Side-chain replacements in a nanobody against a YraN family protein

The target is a YraN family protein from Adlercreutzia: MDKFTSRAFEASEMFLIRRGYEIIERTWKANDGEGPVGIIAKEDNAIVFVTVKSRKAKDKGFPESTATREELEAFAIDWLSSNETECVDCPVRFDVIALILVSPDRAMIRHHINAISAGCDIDSEEE

The starting binder is this nanobody, numbered sequentially along its chain: QVQLVETGGGLVQPGGSLRLSCTASGFTSSDYIMTWYRQAPGKQRELVAVIGSDGGVSNYTDSVRGRFTISRDNTKNMVYLQMNSLKPEDTAVYYCNVIGSGSWGQGTQVTVSS

Here is the predicted structure of the unmutated complex.
Amino acid sequence: MDKFTSRAFEASEMFLIRRGYEIIERTWKANDGEGPVGIIAKEDNAIVFVTVKSRKAKDKGFPESTATREELEAFAIDWLSSNETECVDCPVRFDVIALILVSPDRAMIRHHINAISAGCDIDSEEE
Amino acid sequence: QVQLVETGGGLVQPGGSLRLSCTASGFTSSDYIMTWYRQAPGKQRELVAVIGSDGGVSNYTDSVRGRFTISRDNTKNMVYLQMNSLKPEDTAVYYCNVIGSGSWGQGTQVTVSS
């Protein structure tokens, strides 16, 4: 995994930490950034499975996630069955963080909370 | 109001089978992950099985893998747990749960003994 990709994940972690999330697992390190979920975080009592998408080119807009609900639930179900002490009846949420890496120390970030939920289309954006 | 009702428990001999049923009501959609937990006397609740919202993906804790099967019928808002090759260690009260709901039913007692 190149430095550009690892910086995108690291920036996403810092973004979440600054907003009060606890980072539970950096799955991007274990799978070399491959897979539908890159970060598992906790907000209050919710387990948040975060997909991270990044690009360098500002003029193309923010990247979009192509992960399906089926792929995300499969990941979450596998994680929950292996980590049963981390969550007993806790909410589960699927978020997307989309980044445009403008320079080595600057990124534009959008955080789409609950992006795959069938009952929620709330667009949450922070810059 | 969310309500969860478990049925199908009972007394069975080791090696026997039981099928548990769960009715979930008070939800506006079936887009939720369902679980089965169990609790033996003096122990904490433990996960048994989990199933995704469309029923196509499921997983199990290692102690029941290969013996138990979780399934769901979203047209009836029902979740099932087929328990085969039951062992005395499976004796517990079994609960179904919608992850994140905060709601629990009374559970259904499963007792495996000769």

Every structure and binding outcome here comes from computation, and none from experiment.

Q: In the first trial, do I51V, S53G and G102S make the nanobody a weaker binder?

A: Yes, it is predicted to be far weaker, with no reliable pose. In the starting binder, I51 in CDR2 grazes the target's I77, S53 hydrogen-bonds to the target's E73 through both side chain and backbone, and the backbone of G102 in CDR3 bonds to the target's D89. Removing a hydroxyl at 53 or restricting the backbone at 102 could be costly, but the effects cannot be separated. The starting design remains the template, the best design so far, on which each trial builds.

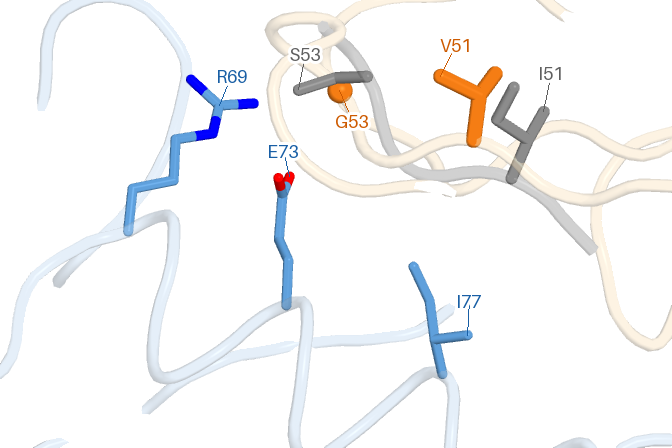
S53G and I51V near target R69, E73 and I77, with old side chains in gray, new ones in orange and target residues in blue. These views use one predicted model apiece and draw its polar contacts as dashes; the text counts only contacts that most of the models share.

Q: Is the V57L variant a weaker or stronger partner for the target?

A: Far weaker, the prediction suggests. The binder's V57, in CDR2, rests against A74 and I77 on a target helix. Leucine is also hydrophobic but reaches farther, and may fit poorly among this template's side chains. With no dependable pose for the variant, the contacts cannot explain so large a loss. The template is unchanged.

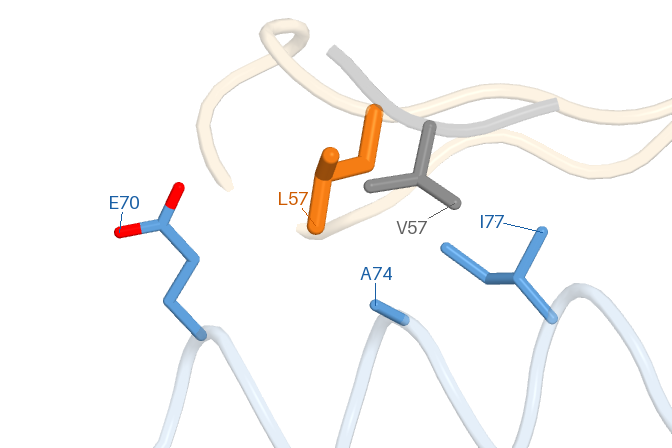
V57L beside target E70, A74 and I77.

Q: Are G52F and S101T together harmful or helpful to the complex?

A: Very harmful, by prediction, and no convincing pose emerges. The binder's G52, in CDR2, lightly touches the target's E73 and I77, while the backbone of S101 in CDR3 bonds to the target's D89. A phenyl ring may be too large so close to the helix, and threonine's branch may disturb CDR3. Either could be responsible, and neither is kept.

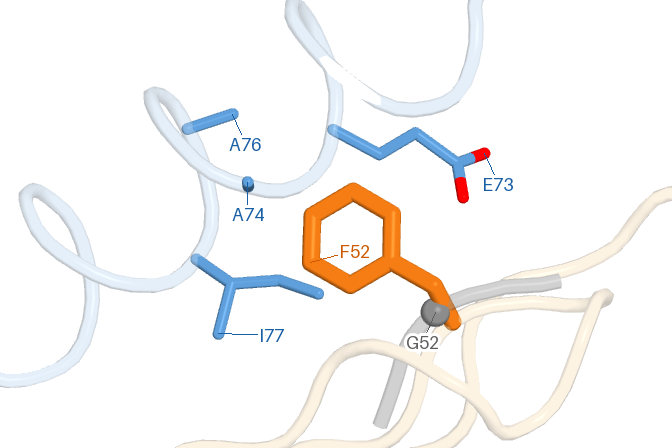
G52F, with the variant laid onto the template's pose, near target E73, A74, A76 and I77.

Q: Does combining V57L with G100S hurt binding?

A: Yes, it hurts predicted binding, and the pose shifts. The binder's L57 keeps contact with the target's A74 but leaves I77. In CDR3, S100 only brushes the target's V92, and the backbone hydrogen bonds from binder positions 100, 101 and 102 to the target's D89 disappear.

Other contacts form: the binder's R45 makes a salt bridge with target D89, its L47 meets target L80, and its I99 pairs backbone to backbone with target V92. These apparently do not make up for the lost grip on the aspartate, and the template stands.

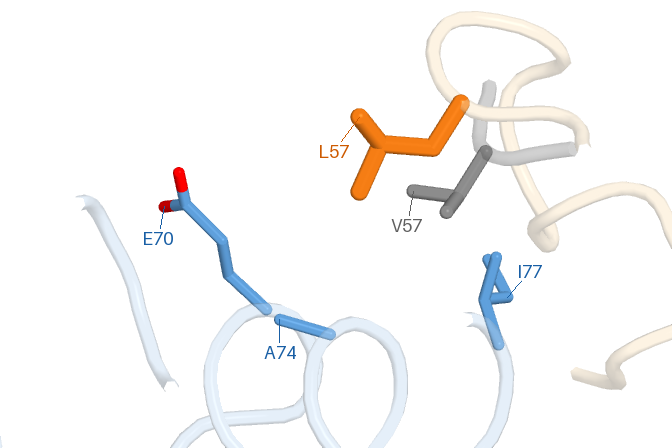
V57L with target E70, A74 and I77.

Q: Does G100W make the nanobody a weaker binder?

A: Yes, much weaker in the model, which finds no trustworthy pose. The binder's G100 helps form the stretch of backbone that holds the target's D89. Glycine takes little room and allows bends that other residues resist. Since the serine variant also loses this bond, the loop probably needs that compactness or freedom. The template keeps its glycine.

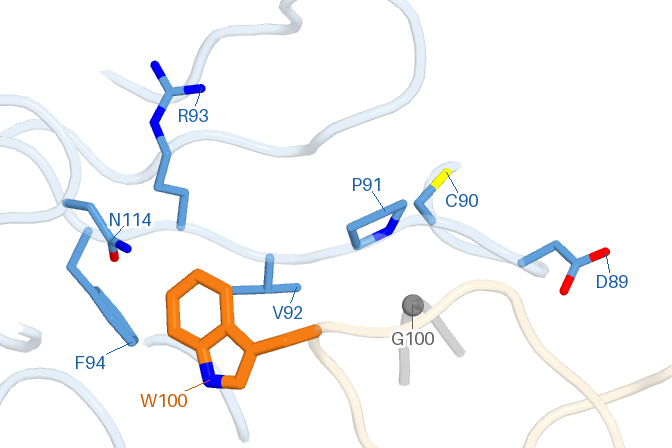
G100W near target D89, C90, P91, V92, R93, F94 and N114.

Q: Is the S53R variant a weaker or stronger partner for the target?

A: Weaker, it appears from the prediction. Like the serine, the binder's R53 bonds to the target's E73 through its backbone, and it replaces the hydroxyl's bond with a salt bridge. It also lies against target E73, V92, F94 and A118 and hydrogen-bonds to the backbone of V92 and I116. These contacts look attractive, but they belong to a different pose and do not explain the decline. The replacement is not adopted.

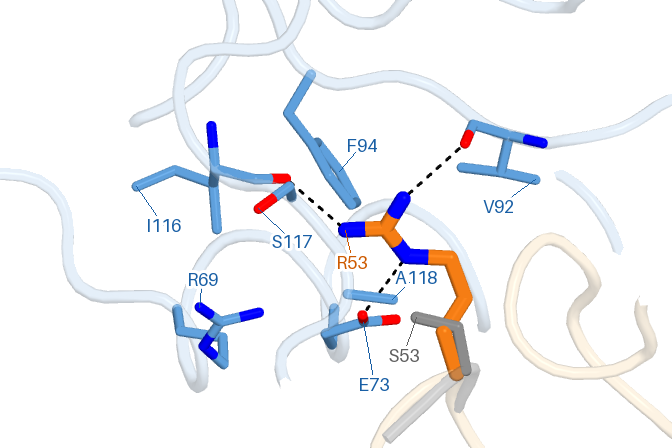
S53R, with the old binder laid onto the new pose, among target R69, E73, V92, F94, I116, S117 and A118.

Q: Are Y32F and I99L together harmful or helpful to the complex?

A: Helpful, the model predicts. Binder position 32, in CDR1, makes no steady target contact with either ring. In CDR3, I99 lies against the target's L80 and V92, whereas L99 lies against D89 and V92. The binder's N97 also gains a hydrogen bond to target D89. Leucine branches farther from the backbone than isoleucine and may let the loop settle around the aspartate, though an indirect effect of F32 cannot be excluded. Both replacements enter the template.

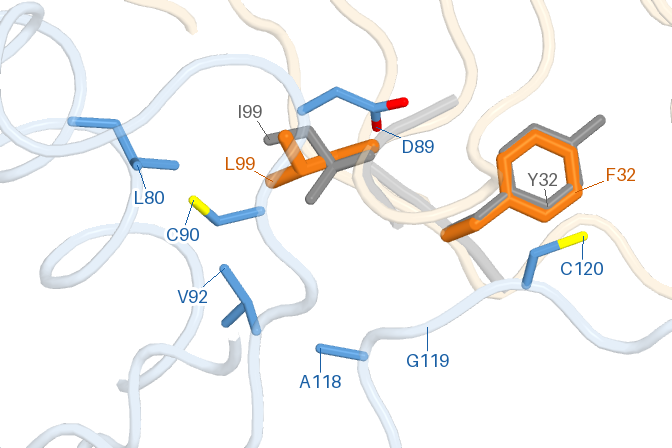
I99L and Y32F, with the old binder laid onto the new pose, near target L80, D89, C90, V92, A118, G119 and C120.

Q: Do S29D, S53I and N59E hurt binding?

A: Yes, predicted binding suffers badly, and no pose is reliable. The binder's S29, in CDR1, has no steady target contact. In CDR2, isoleucine cannot reproduce the S53 hydroxyl's bond to target E73, and N59 normally hydrogen-bonds to target D78 and S81. Glutamate at 59 would bring a negative charge toward D78, so repulsion is plausible, although this trial does not isolate it. The template is retained.

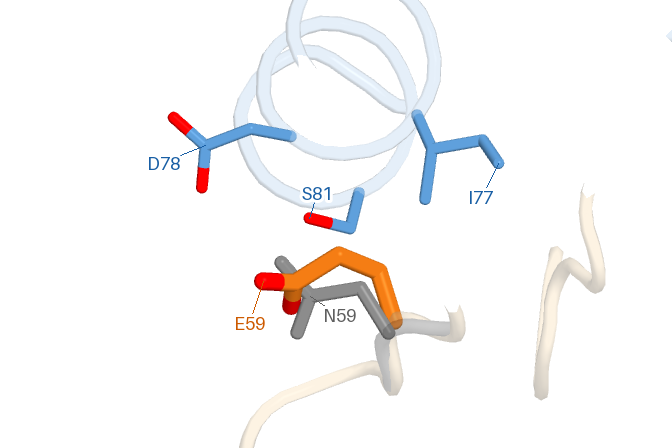
N59E, with the variant laid onto the template's pose, near target I77, D78 and S81.

Q: Do F27Y and L99F make the nanobody a weaker binder?

A: Yes, far weaker by computation, with no credible pose. The binder's F27, in CDR1, has no lasting contact with the target, while its L99 fits against target D89 and V92. A broad, rigid ring at 99 might crowd that spot, but the added hydroxyl at 27 could also disturb CDR1. Neither replacement is carried forward.

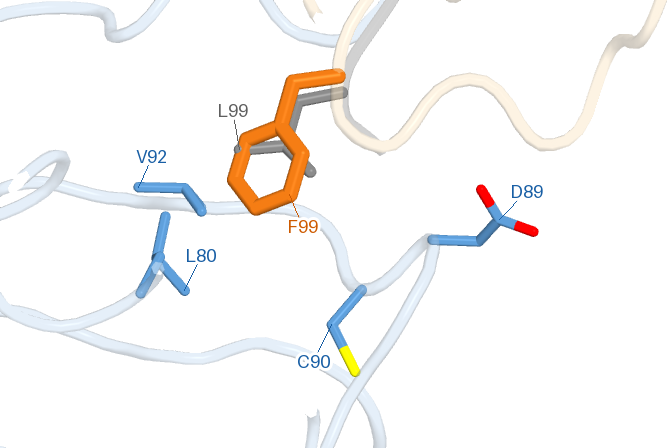
L99F beside target L80, D89, C90 and V92.

Q: Is the variant with G26Y and G52H a weaker or stronger partner for the target?

A: It is predicted to be much weaker, and its placement is uncertain. The binder's G26 makes no steady target contact, though losing a glycine could reshape CDR1. Histidine at binder position 52 again puts a ring where glycine just reaches the target's E73 and I77. Crowding would fit both this result and the phenylalanine trial, but each includes another replacement. The template stays as it is.

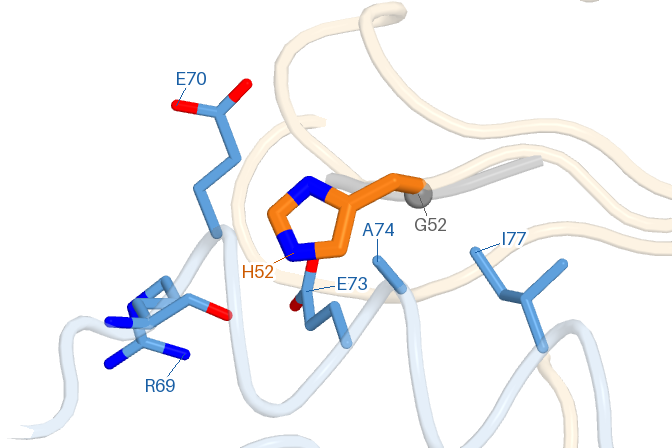
G52H, with the variant laid onto the template's pose, near target R69, E70, E73, A74 and I77.

Q: Are G26L, V50Q and G52Q together harmful or helpful to the complex?

A: Very harmful in the prediction, which again yields no firm pose. The binder's G26 has no steady contact to lose, but its V50 in CDR2 presses on the target's I77, and its G52 skims I77 and E73. The glutamines would bring long, polar side chains to a hydrophobic part of the helix, probably a poor match, though the replacement at 26 may contribute. None is kept.

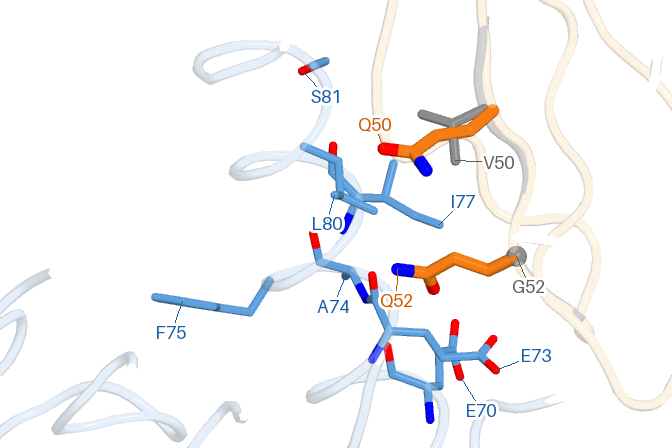
V50Q and G52Q, with the variant laid onto the template's pose, near target E70, E73, A74, F75, I77, L80 and S81.

Q: Does I33F hurt binding?

A: No, it helps predicted binding. The binder's I33, in CDR1, packs only against the target's E73. F33 keeps that contact and extends to A76, I77 and L80 on the target helix and F94 on a target strand. The ring seems to fill a hydrophobic patch that isoleucine leaves uncovered. A like-charge approach between binder D54 and target E70 also disappears. As the only replacement in this trial, I33F accounts for the gain, and it joins the template.

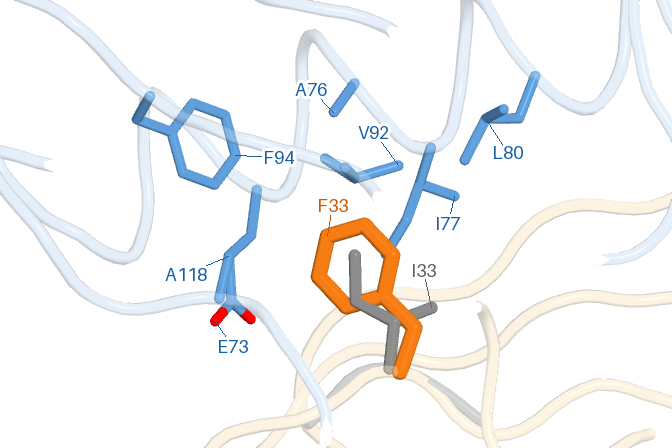
I33F among target E73, A76, I77, L80, V92, F94 and A118.

Q: Do G52V, S53R and S101T make the nanobody a weaker binder?

A: Yes, a weaker one is predicted. The binder's V52 turns glycine's light touch on target E73 and I77 into real packing, and its L47 gains contact with target L80. R53 trades serine's hydrogen bonds for a salt bridge with target E73, but also approaches the target's positively charged R69. In CDR3, T101 only grazes target D89, losing the backbone bond, and N97 loses its hydrogen bond to D89 as well. Repulsion and the looser hold on the aspartate may outweigh the added packing. The template does not change.

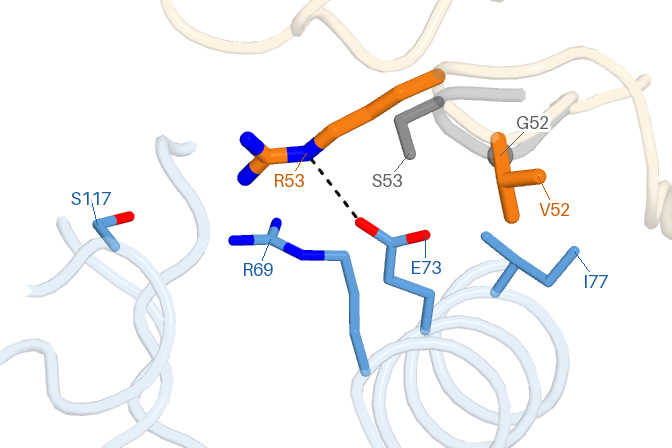
S53R and G52V near target R69, E73, I77 and S117.

Q: Is the variant with G52V, S53R and V57L a weaker or stronger partner for the target?

A: Stronger, according to the model. The binder's V52 again packs against target E73 and I77, suggesting room for a compact hydrophobic side chain. R53 gives up serine's bonds to E73 and this time forms a salt bridge with D121 in a target loop, while L57 touches target A74 but not I77. In CDR1, the binder's S29 gains a backbone-to-backbone hydrogen bond with target A118, and F32 gains packing on target E73 and F94.

This variant differs from the preceding one both in keeping S101 and in carrying L57, so neither difference alone earns the credit. V57L and S53R are each unfavorable singly in the starting design, so their value appears to depend on their surroundings. All three replacements enter the template.

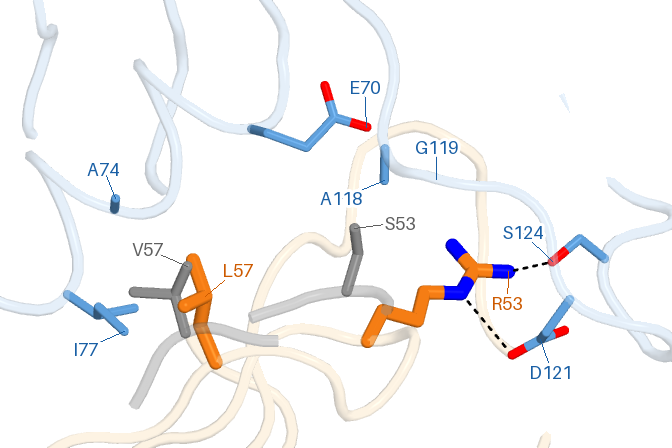
S53R and V57L with target E70, A74, I77, A118, G119, D121 and S124.

Q: Are F32Y and L99F together harmful or helpful to the complex?

A: They are predicted to be very harmful, leaving no dependable pose. The binder's F32 now nestles against target E73, F94, I116, S117 and A118, where a tyrosine hydroxyl may be hard to accommodate. Its L99 contacts target L80, D89 and V92. Both variants with phenylalanine at 99 fare very poorly, which suggests crowding, although neither tests it alone. The template is kept.

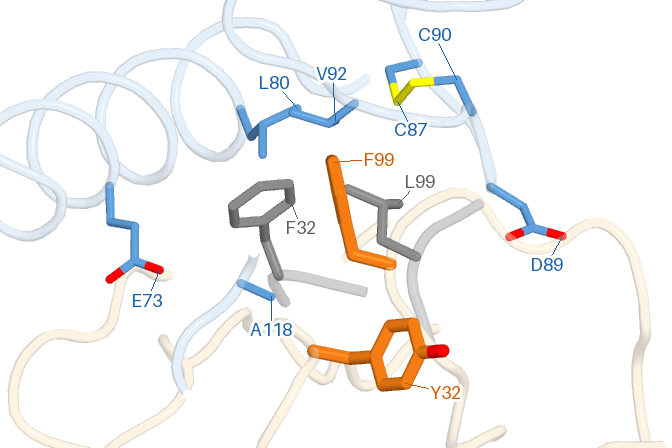
L99F and F32Y, with the variant laid onto the template's pose, near target E73, L80, C87, D89, C90, V92 and A118.

The best design overall carries Y32F, I33F, G52V, S53R, V57L and I99L. It is predicted to bind far better than the starting nanobody, with a confidently modelled interface.

Its sequence is: QVQLVETGGGLVQPGGSLRLSCTASGFTSSDFFMTWYRQAPGKQRELVAVIVRDGGLSNYTDSVRGRFTISRDNTKNMVYLQMNSLKPEDTAVYYCNVLGSGSWGQGTQVTVSS

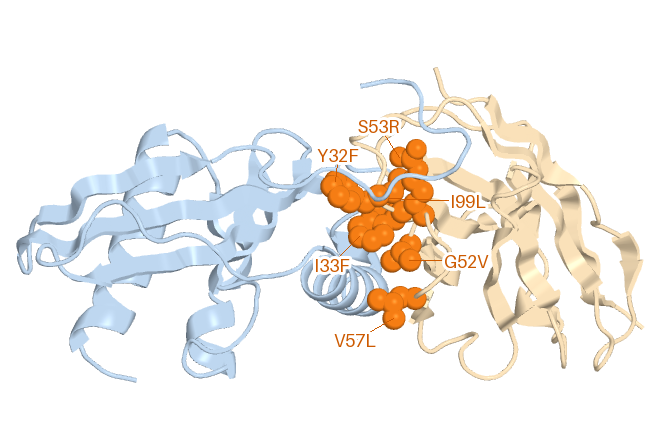
The whole final complex, with the target in pale blue, the binder in pale orange and side chains that differ from the start as orange spheres.

For this target, the predictions favor hydrophobic cover over the helix around I77 and L80 and the strand at V92 and F94. Phenylalanine at binder position 33 has the most direct support. It works alongside phenylalanine at 32, compact valines at 50 and 52, and leucine at 99.

They also favor a close hold on the target's D89, through the binder's N97 side chain and the backbone of G100, S101 and G102, with framework Y37 and W104 alongside. At the edges, the binder's N59 hydrogen-bonds to target S81, and its R53 and R72 pair with target D121. Arginine at 53 and leucine at 57 are favored only together, with V52 and the earlier replacements in place.

The predictions argue against replacing the binder's G100 or disturbing the backbone beside it. Less firmly, since these changes are tested only in combination, they discourage rings at binder positions 52 and 99, long polar side chains against the target's I77, and negative charge facing its D78.